Side-chain replacements in a minibinder against an ABC transporter permease

The starting design was a helical minibinder of 88 residues, directed against a bacterial ABC transporter permease, possibly a single domain of it. All structures and binding outcomes described here were estimated by computation, and none has been measured.

Target sequence: MYKIDPAKTELAEEFKANPFGPHSAELQKVLNVMRWEPMEGKHVLVNTVPHKEWCLAQLPGKRGVPVTLHEDVKFTDLGEAEWHIFKIRWKKHTGVELEG

Starting binder: GLSRRERRFVRRMAEFADDITFAAVVREQLWGMEPPEVEEVVRELLREYRALRRGASPESFARAYERLIERYPGHSDIRHLLEQYRAQ

In silico complex, binder last:
Amino acid sequence: MYKIDPAKTELAEEFKANPFGPHSAELQKVLNVMRWEPMEGKHVLVNTVPHKEWCLAQLPGKRGVPVTLHEDVKFTDLGEAEWHIFKIRWKKHTGVELEG
Amino acid sequence: GLSRRERRFVRRMAEFADDITFAAVVREQLWGMEPPEVEEVVRELLREYRALRRGASPESFARAYERLIERYPGHSDIRHLLEQYRAQ
Repeated sequence: MYKIDPAKTELAEEFKANPFGPHSAELQKVLNVMRWEPMEGKHVLVNTVPHKEWCLAQLPGKRGVPVTLHEDVKFTDLGEAEWHIFKIRWKKHTGVELEG
Repeated sequence: GLSRRERRFVRRMAEFADDITFAAVVREQLWGMEPPEVEEVVRELLREYRALRRGASPESFARAYERLIERYPGHSDIRHLLEQYRAQ
């Protein structure tokens, strides 16, 4: 099982510069680990205004419960939104907060 | 007809609370796809989700899902979504 190395911040820099890919092989391993996080409380994006606005949200752990929107955290640039999610997931897996 | 497992899968998809939650769950399962492809899959499944909520046949959802698997055969993420919900 691949373990994210908090010292390899160049992988986070690669993602920030190019969130949509293509990605290096090692960055792809990081992203795969983040993909398999449990769904309960998982931070995701919701497109609140088509093509214009994305909102940070968290998935519920139960069917029938709606997603939790963090309405004070919104983005007009999808790349910026993806970077925000990446930082949350990086801290969850490594215990280390990314700067920027 | 649909198998017992397939009917359970379709019923569970209809249990998501609303369009926003359904779309968010589906989108999150499609990490390996390019953004335009993700939006297409989400749009097609959301249409079928809405129809299920209005009483449409589970077979319509299943057919749409199978077409997406055939259209994107190199993307195991779509198959994984099916397996994840079948296991629950």

The binder's second helix lay across the site, with Ile20 against target Val46, Thr21 beside target Pro60, Pro66 and Val67, and Val25 on target Met39. Its Glu28 formed salt bridges with target Lys42 and Arg89. On one flank, binder Arg12, Glu15, Ala17 and Tyr85 met the target loop running from Arg63 to Pro66. On the other, binder Trp31 and His80 rested on the target's helical Arg35 and Trp36, respectively. Each mutant was made from the best design so far, called the working design, and compared with it.

Mutant 1. W31I replaced the loop tryptophan resting on target Arg35, and D77R replaced an aspartate in helix 5 that had no consistent target contact. The pair was predicted to make binding essentially no different. Ile31 touched target Arg35 and Trp36, and binder Arg77 and Leu81 also reached Trp36. A branched hydrophobic residue could apparently stand in for the indole here, but the added contacts brought no evident benefit, and neither replacement was kept.

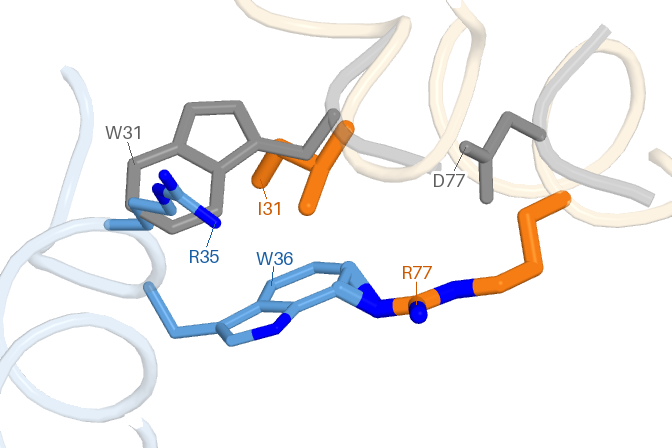
W31I and D77R near target Arg35 and Trp36, with the earlier binder laid onto the new pose; old side chains are gray, new ones orange and target residues blue. These views use one predicted model apiece and draw its polar contacts as dashes; some don't hold up in repeat predictions, and the text doesn't count them.

Mutant 2. E15G removed a helix 1 side chain lying against target Arg63, while W31F reduced the ring on target Arg35. With these on the binder, predicted binding was about level with the working design, which was retained. Gly15 preserved a backbone hydrogen bond to target Gly64, and Phe31 still lay on Arg35. The glutamate side chain seemed dispensable, as a bond between backbones does not require it.

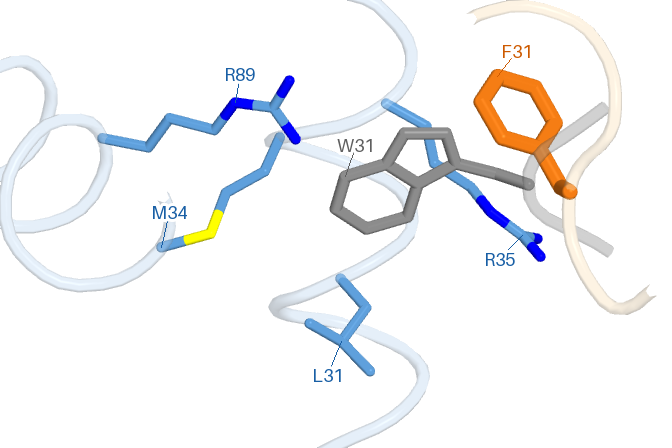
W31F with target Leu31, Met34, Arg35 and Arg89.

Mutant 3. A17T enlarged a loop alanine nestled against target Gly64, Val65 and Pro66, and W31Q substituted an amide for the ring on target Arg35. Introduced into this binder, the pair was a large setback for predicted binding and was discarded. The complex could not be modelled reliably. Crowding at position 17 or loss of hydrophobic surface at position 31 could have been responsible.

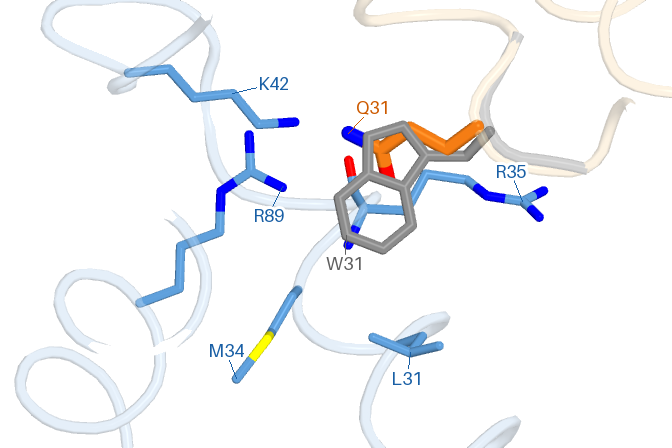
W31Q laid onto the earlier design's pose, with target Leu31, Met34, Arg35, Lys42 and Arg89.

Mutant 4. E15W replaced the glutamate beside target Arg63 and Gly64, and H80F replaced the helix 5 histidine on target Trp36. Together they were predicted to make binding weaker, and both were dropped. No dependable binding arrangement emerged. A bulky indole may have hindered the close approach of the two backbones, although an effect of Phe80 could not be excluded.

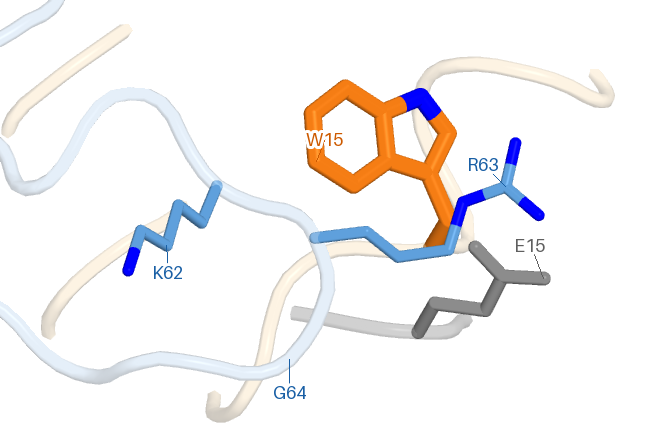
E15W beside target Lys62, Arg63 and Gly64.

Mutant 5. In helix 2, R27K changed an arginine with no regular partner on the target, and E28L changed the glutamate that touched target Val44 and bridged Lys42 and Arg89. With both on the binder, computed binding fell far below that of the working design, which stood. The mutant's placement was uncertain. Lysine conserved the charge at position 27, so the likelier cause was leucine's inability to pair with two basic residues.

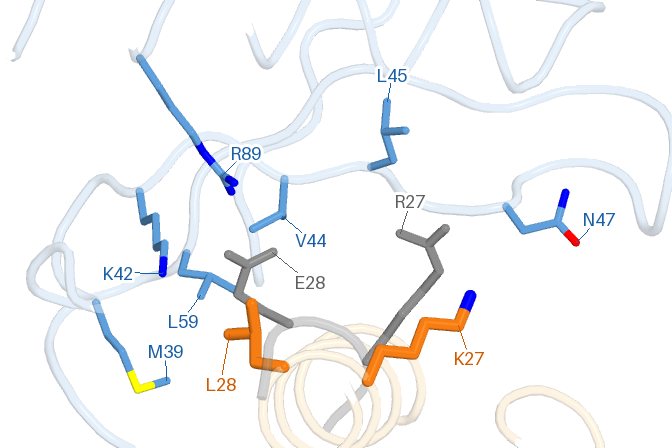
E28L and R27K laid onto the earlier design's pose, near target Met39, Lys42, Val44 and Arg89.

Mutant 6. Y85F removed the hydroxyl from a helix 5 tyrosine lying against target Arg63. Introduced alone, it was a roughly neutral change for predicted binding and was not adopted. Phe85 met Arg63 through a backbone hydrogen bond, while binder Thr21 lost its packing against target Val67. The tyrosine hydroxyl appeared to contribute little.

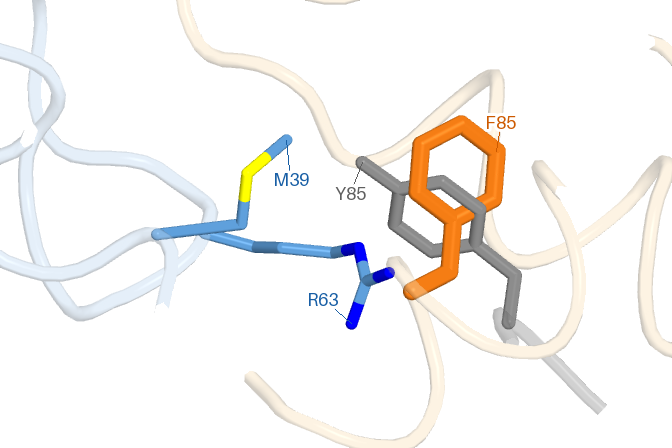
Y85F with target Met39 and Arg63.

Mutant 7. I20Q replaced the isoleucine on target Val46, and T21I replaced a threonine hydrogen-bonded to the backbone of target Val67. These helix 2 replacements were predicted to make binding much weaker and were rejected. Although no trustworthy pose was obtained, the chemistry suggested two mismatches: a polar amide facing a valine, and a hydrocarbon where a hydroxyl could satisfy the target backbone.

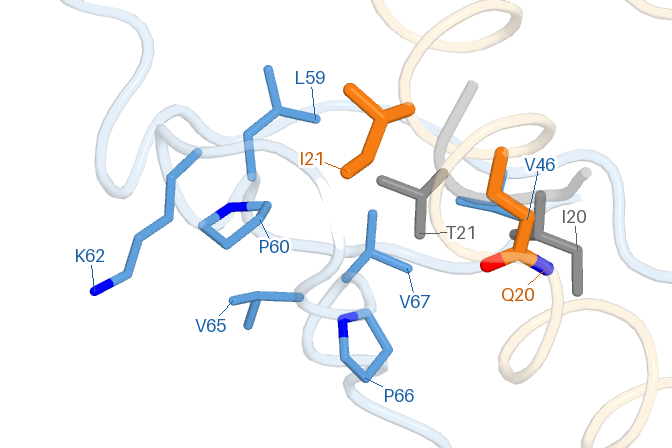
T21I and I20Q near target Val46, Pro60, Pro66 and Val67.

Mutant 8. Q29A shortened a helix 2 glutamine that only grazed target Met39. With it on the binder, predicted binding rose above that of the working design, and the replacement was carried forward. Ala29 made a backbone hydrogen bond to target Arg35. Binder Pro35 gained contact with target Phe20 and Leu78, and binder Leu81 with target Arg35, while binder Thr21 left target Pro60. A small, helix-favoring residue probably let this region settle closer.

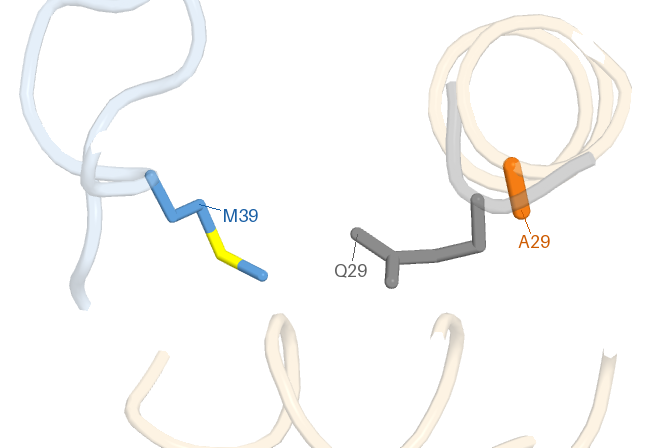
Q29A beside target Met39.

Mutant 9. A24I enlarged a helix 2 alanine lightly touching target Val44, Leu45 and Val46, and E28F removed the acid paired with target Lys42 and Arg89. Introduced together, they were a severe setback for computed binding and were not kept. The binder could not be placed with confidence. Extra bulk against the target strand and the loss of charge pairing were both plausible causes.

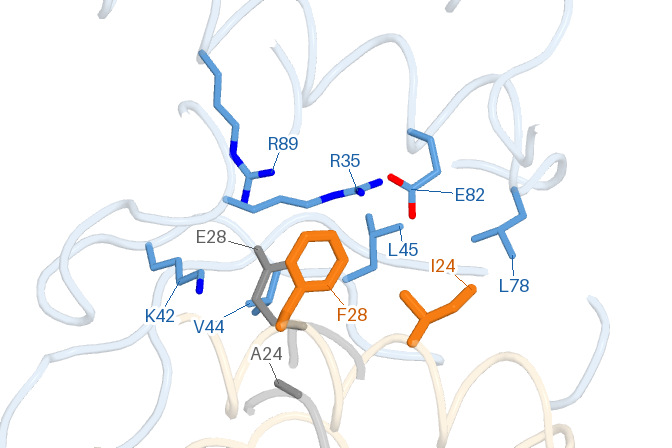
E28F and A24I near target Lys42, Val44, Leu45 and Arg89.

Mutant 10. R27F replaced an arginine that now formed a salt bridge with target Glu82, and L81Q replaced a helix 5 leucine resting on target Arg35 and Trp36. The pair was predicted to make binding far weaker and was set aside. Without a reliable structure, the presumed cost of losing the salt bridge could not be separated from that of placing an amide against the target tryptophan.

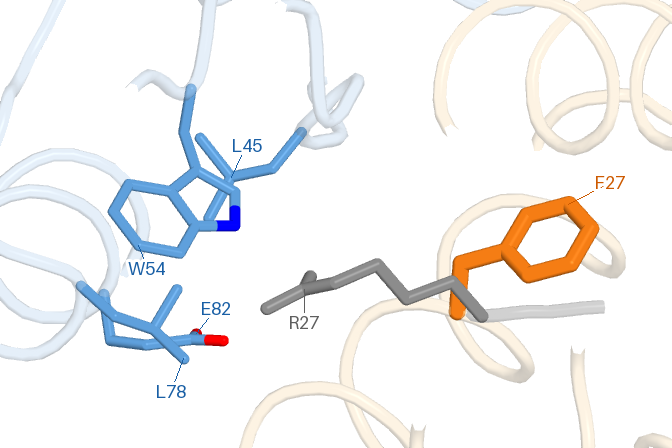
R27F laid onto the earlier design's pose, with target Leu45, Trp54, Leu78 and Glu82.

Mutant 11. E15G removed a glutamate by then salt-bridged to target Arg63, and E34D shortened a loop glutamate that brushed target Phe20. With these on the binder, predicted binding went up, and the mutant became the working design. Gly15 formed a backbone hydrogen bond with target Gly64, whereas Asp34 had no persistent contact. The contacts did not explain the gain, and neither replacement could be credited alone, particularly as E15G had been neutral alongside W31F.

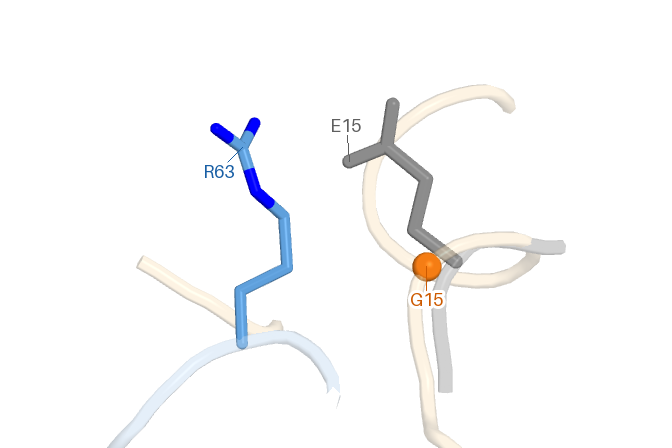
E15G beside target Arg63.

Mutant 12. P73A replaced a loop proline lacking any stable target contact, and L81A trimmed the leucine on target Arg35 and Trp36. Introduced into this binder, they were an improvement for predicted binding, and both were kept. The binder shifted, leaving Ala81 just brushing Trp36 and Ala73 still without a partner. Binder Trp31 gained target Ile85 and Phe86, and binder Arg11 made a backbone hydrogen bond to target Arg63, although Ala29 lost its bond to target Arg35. The shift may have helped by seating Trp31 among more hydrophobic residues.

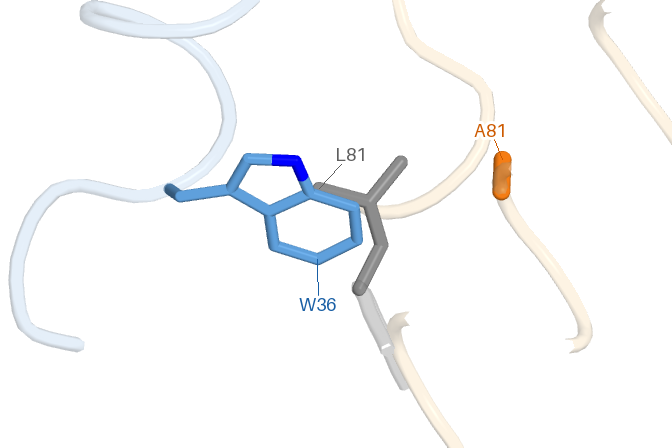
L81A beside target Trp36, with the earlier binder laid onto the new pose.

Mutant 13. G15W added an indole to the glycine bonded to target Gly64, and E28Q neutralized the glutamate between target Lys42 and Arg89. They were predicted to make binding much weaker, and neither was retained. No convincing pose was found. Glutamine has nearly the shape of glutamate, so the result was consistent with a need for charge, but Trp15 had also appeared in an earlier unfavorable pair.

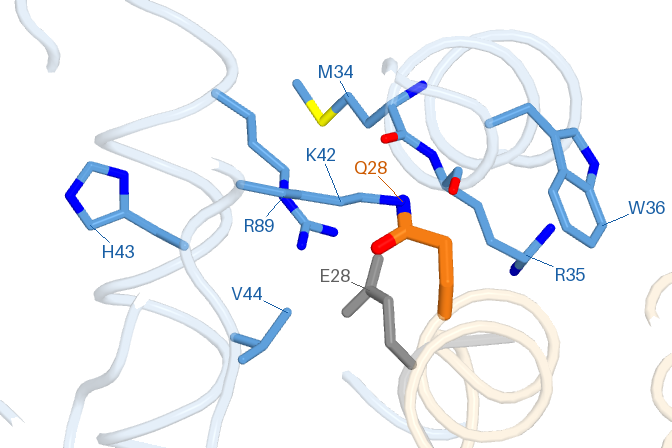
E28Q laid onto the earlier design's pose, near target Lys42, Val44 and Arg89.

Mutant 14. T21W replaced the threonine that touched and hydrogen-bonded to target Val67, and L30K replaced a helix 2 leucine in marginal contact with target Arg35. With both on the binder, computed binding dropped far below that of the working design, which was unchanged. The bound arrangement remained unresolved. Tryptophan may have been too large for the threonine's niche, and lysine may have been repelled by the arginine.

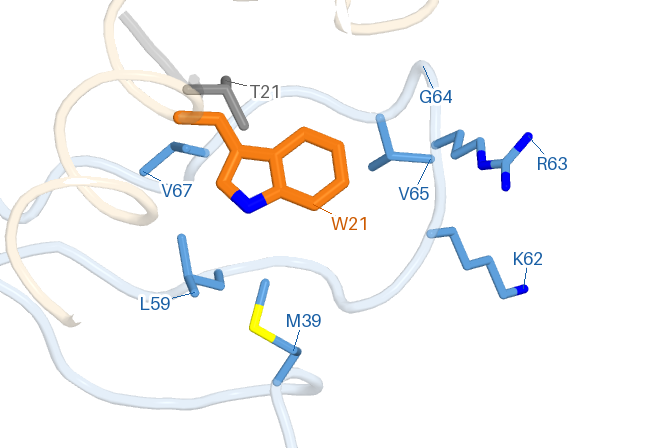
T21W near target Met39, Leu59, Arg63, Val65 and Val67.

Mutant 15. T21F exchanged the same threonine, the partner of target Val67, for phenylalanine. Introduced by itself, it was a setback for predicted binding and was discarded. The ring touched target Met39, Leu59, Pro60, Arg63, Val65 and Val67, but the hydrogen bond to Val67 vanished. Binder Arg11 and Gly15 also lost their bonds to the target loop, and binder Arg12 approached the like-charged target Arg63. Broader packing apparently could not repay the disturbed polar interactions.

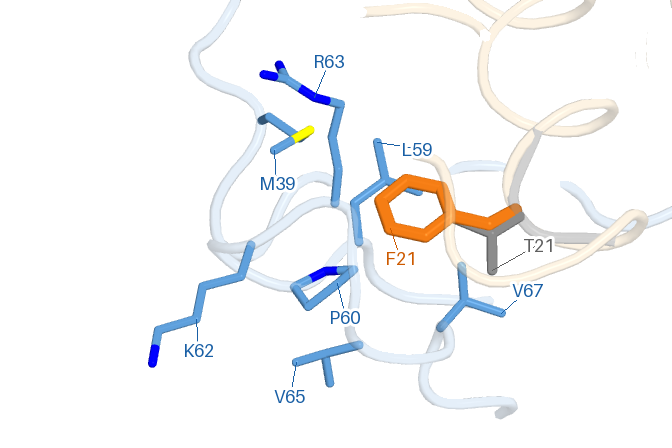
T21F among target Met39, Leu59, Pro60, Arg63, Val65 and Val67.

Mutant 16. T21A truncated the threonine bonded to target Val67. W31Q replaced a tryptophan now surrounded by target Phe15, Leu31, Met34, Arg35, Ile85, Phe86 and Arg89 and hydrogen-bonded to Glu82. The pair was predicted to make binding far weaker and was rejected. Ala21 scarcely reached Val67, while Gln31 made hydrogen bonds to Arg35, Glu82 and Arg89 but lost the ring's packing. Polar bonds were probably a poor substitute in this largely hydrophobic pocket, though the loss at position 21 may also have mattered.

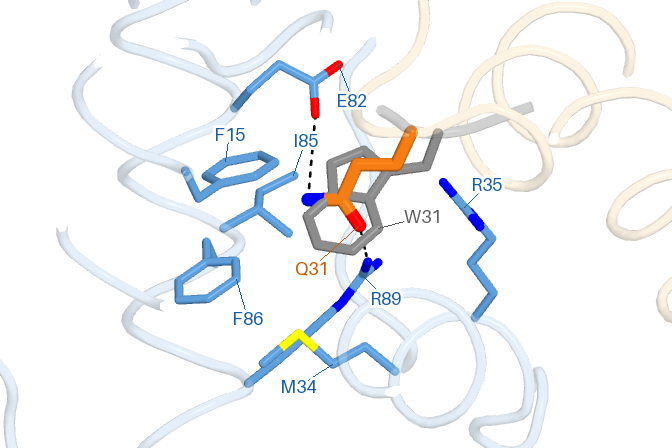
W31Q among target Phe15, Met34, Arg35, Glu82, Ile85, Phe86 and Arg89.

Mutant 17. E28D shortened by one methylene the acid that touched target Val44 and paired with Lys42 and Arg89. With it on the binder, predicted binding was up relative to the working design, and it was adopted. Asp28 kept both salt bridges and the Val44 contact. Binder Gly32 gained a backbone hydrogen bond to target Glu82 as Trp31 lost its own bond to that residue, and binder Ala81 settled against target Trp36. The shorter acid may have drawn the surfaces together while preserving the charge pairing.

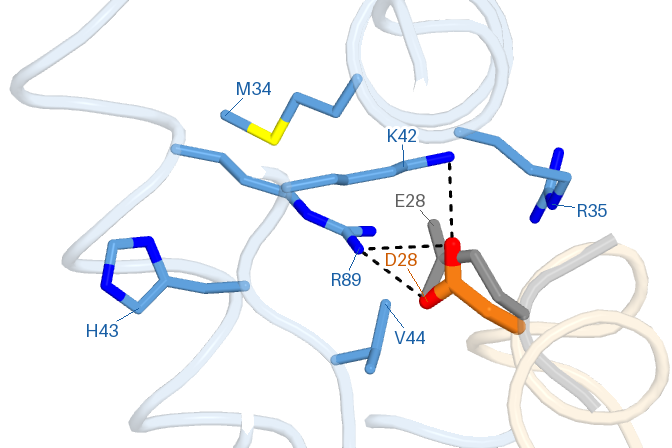
E28D near target Met34, Arg35, Lys42, Val44 and Arg89.

This last mutant was the best design overall. It carried E15G, E28D, Q29A, E34D, P73A and L81A, its interface was modelled with confidence, and its predicted binding was far better than that of the starting design.

Final binder: GLSRRERRFVRRMAGFADDITFAAVVRDALWGMDPPEVEEVVRELLREYRALRRGASPESFARAYERLIERYAGHSDIRHALEQYRAQ

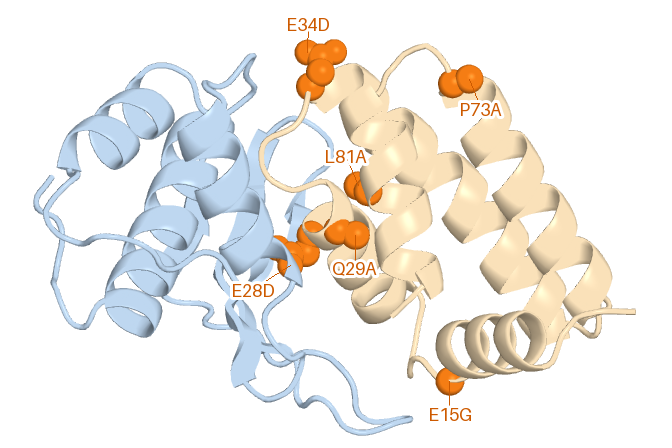
The whole final complex, with the target pale blue, the binder pale orange and side chains that differ from the start as orange spheres.

Against this target, the predictions favored three main anchors on the binder. Position 28 called for an acid, preferably aspartate, between target Lys42 and Arg89. Position 21 was best served by threonine, small and able to hydrogen-bond to the backbone of target Val67. Position 31 suited a hydrophobic residue, with tryptophan finally occupying the pocket lined by target Phe15, Leu31, Met34, Ile85 and Phe86; isoleucine and phenylalanine were tolerated, but were tried only in the starting design. In support, binder Ile20 and Val25 covered target Val46, Met39 and Leu59, while binder Ala29, Ala81, Gln84, Tyr85 and Gln88 gathered around target Trp36.

Around the anchors, the predictions favored small residues, most clearly alanine at binder position 29 and, on the evidence of paired replacements only, glycine at 15 and alanine at 17, 24 and 81. They disfavored an aromatic ring at position 21, even one that added contacts. Every mutant with an uncharged residue at 28, tryptophan at 15 or glutamine at 20, 31 or 81 was also predicted to bind more weakly, so these were choices to avoid, although each was examined only alongside a second replacement.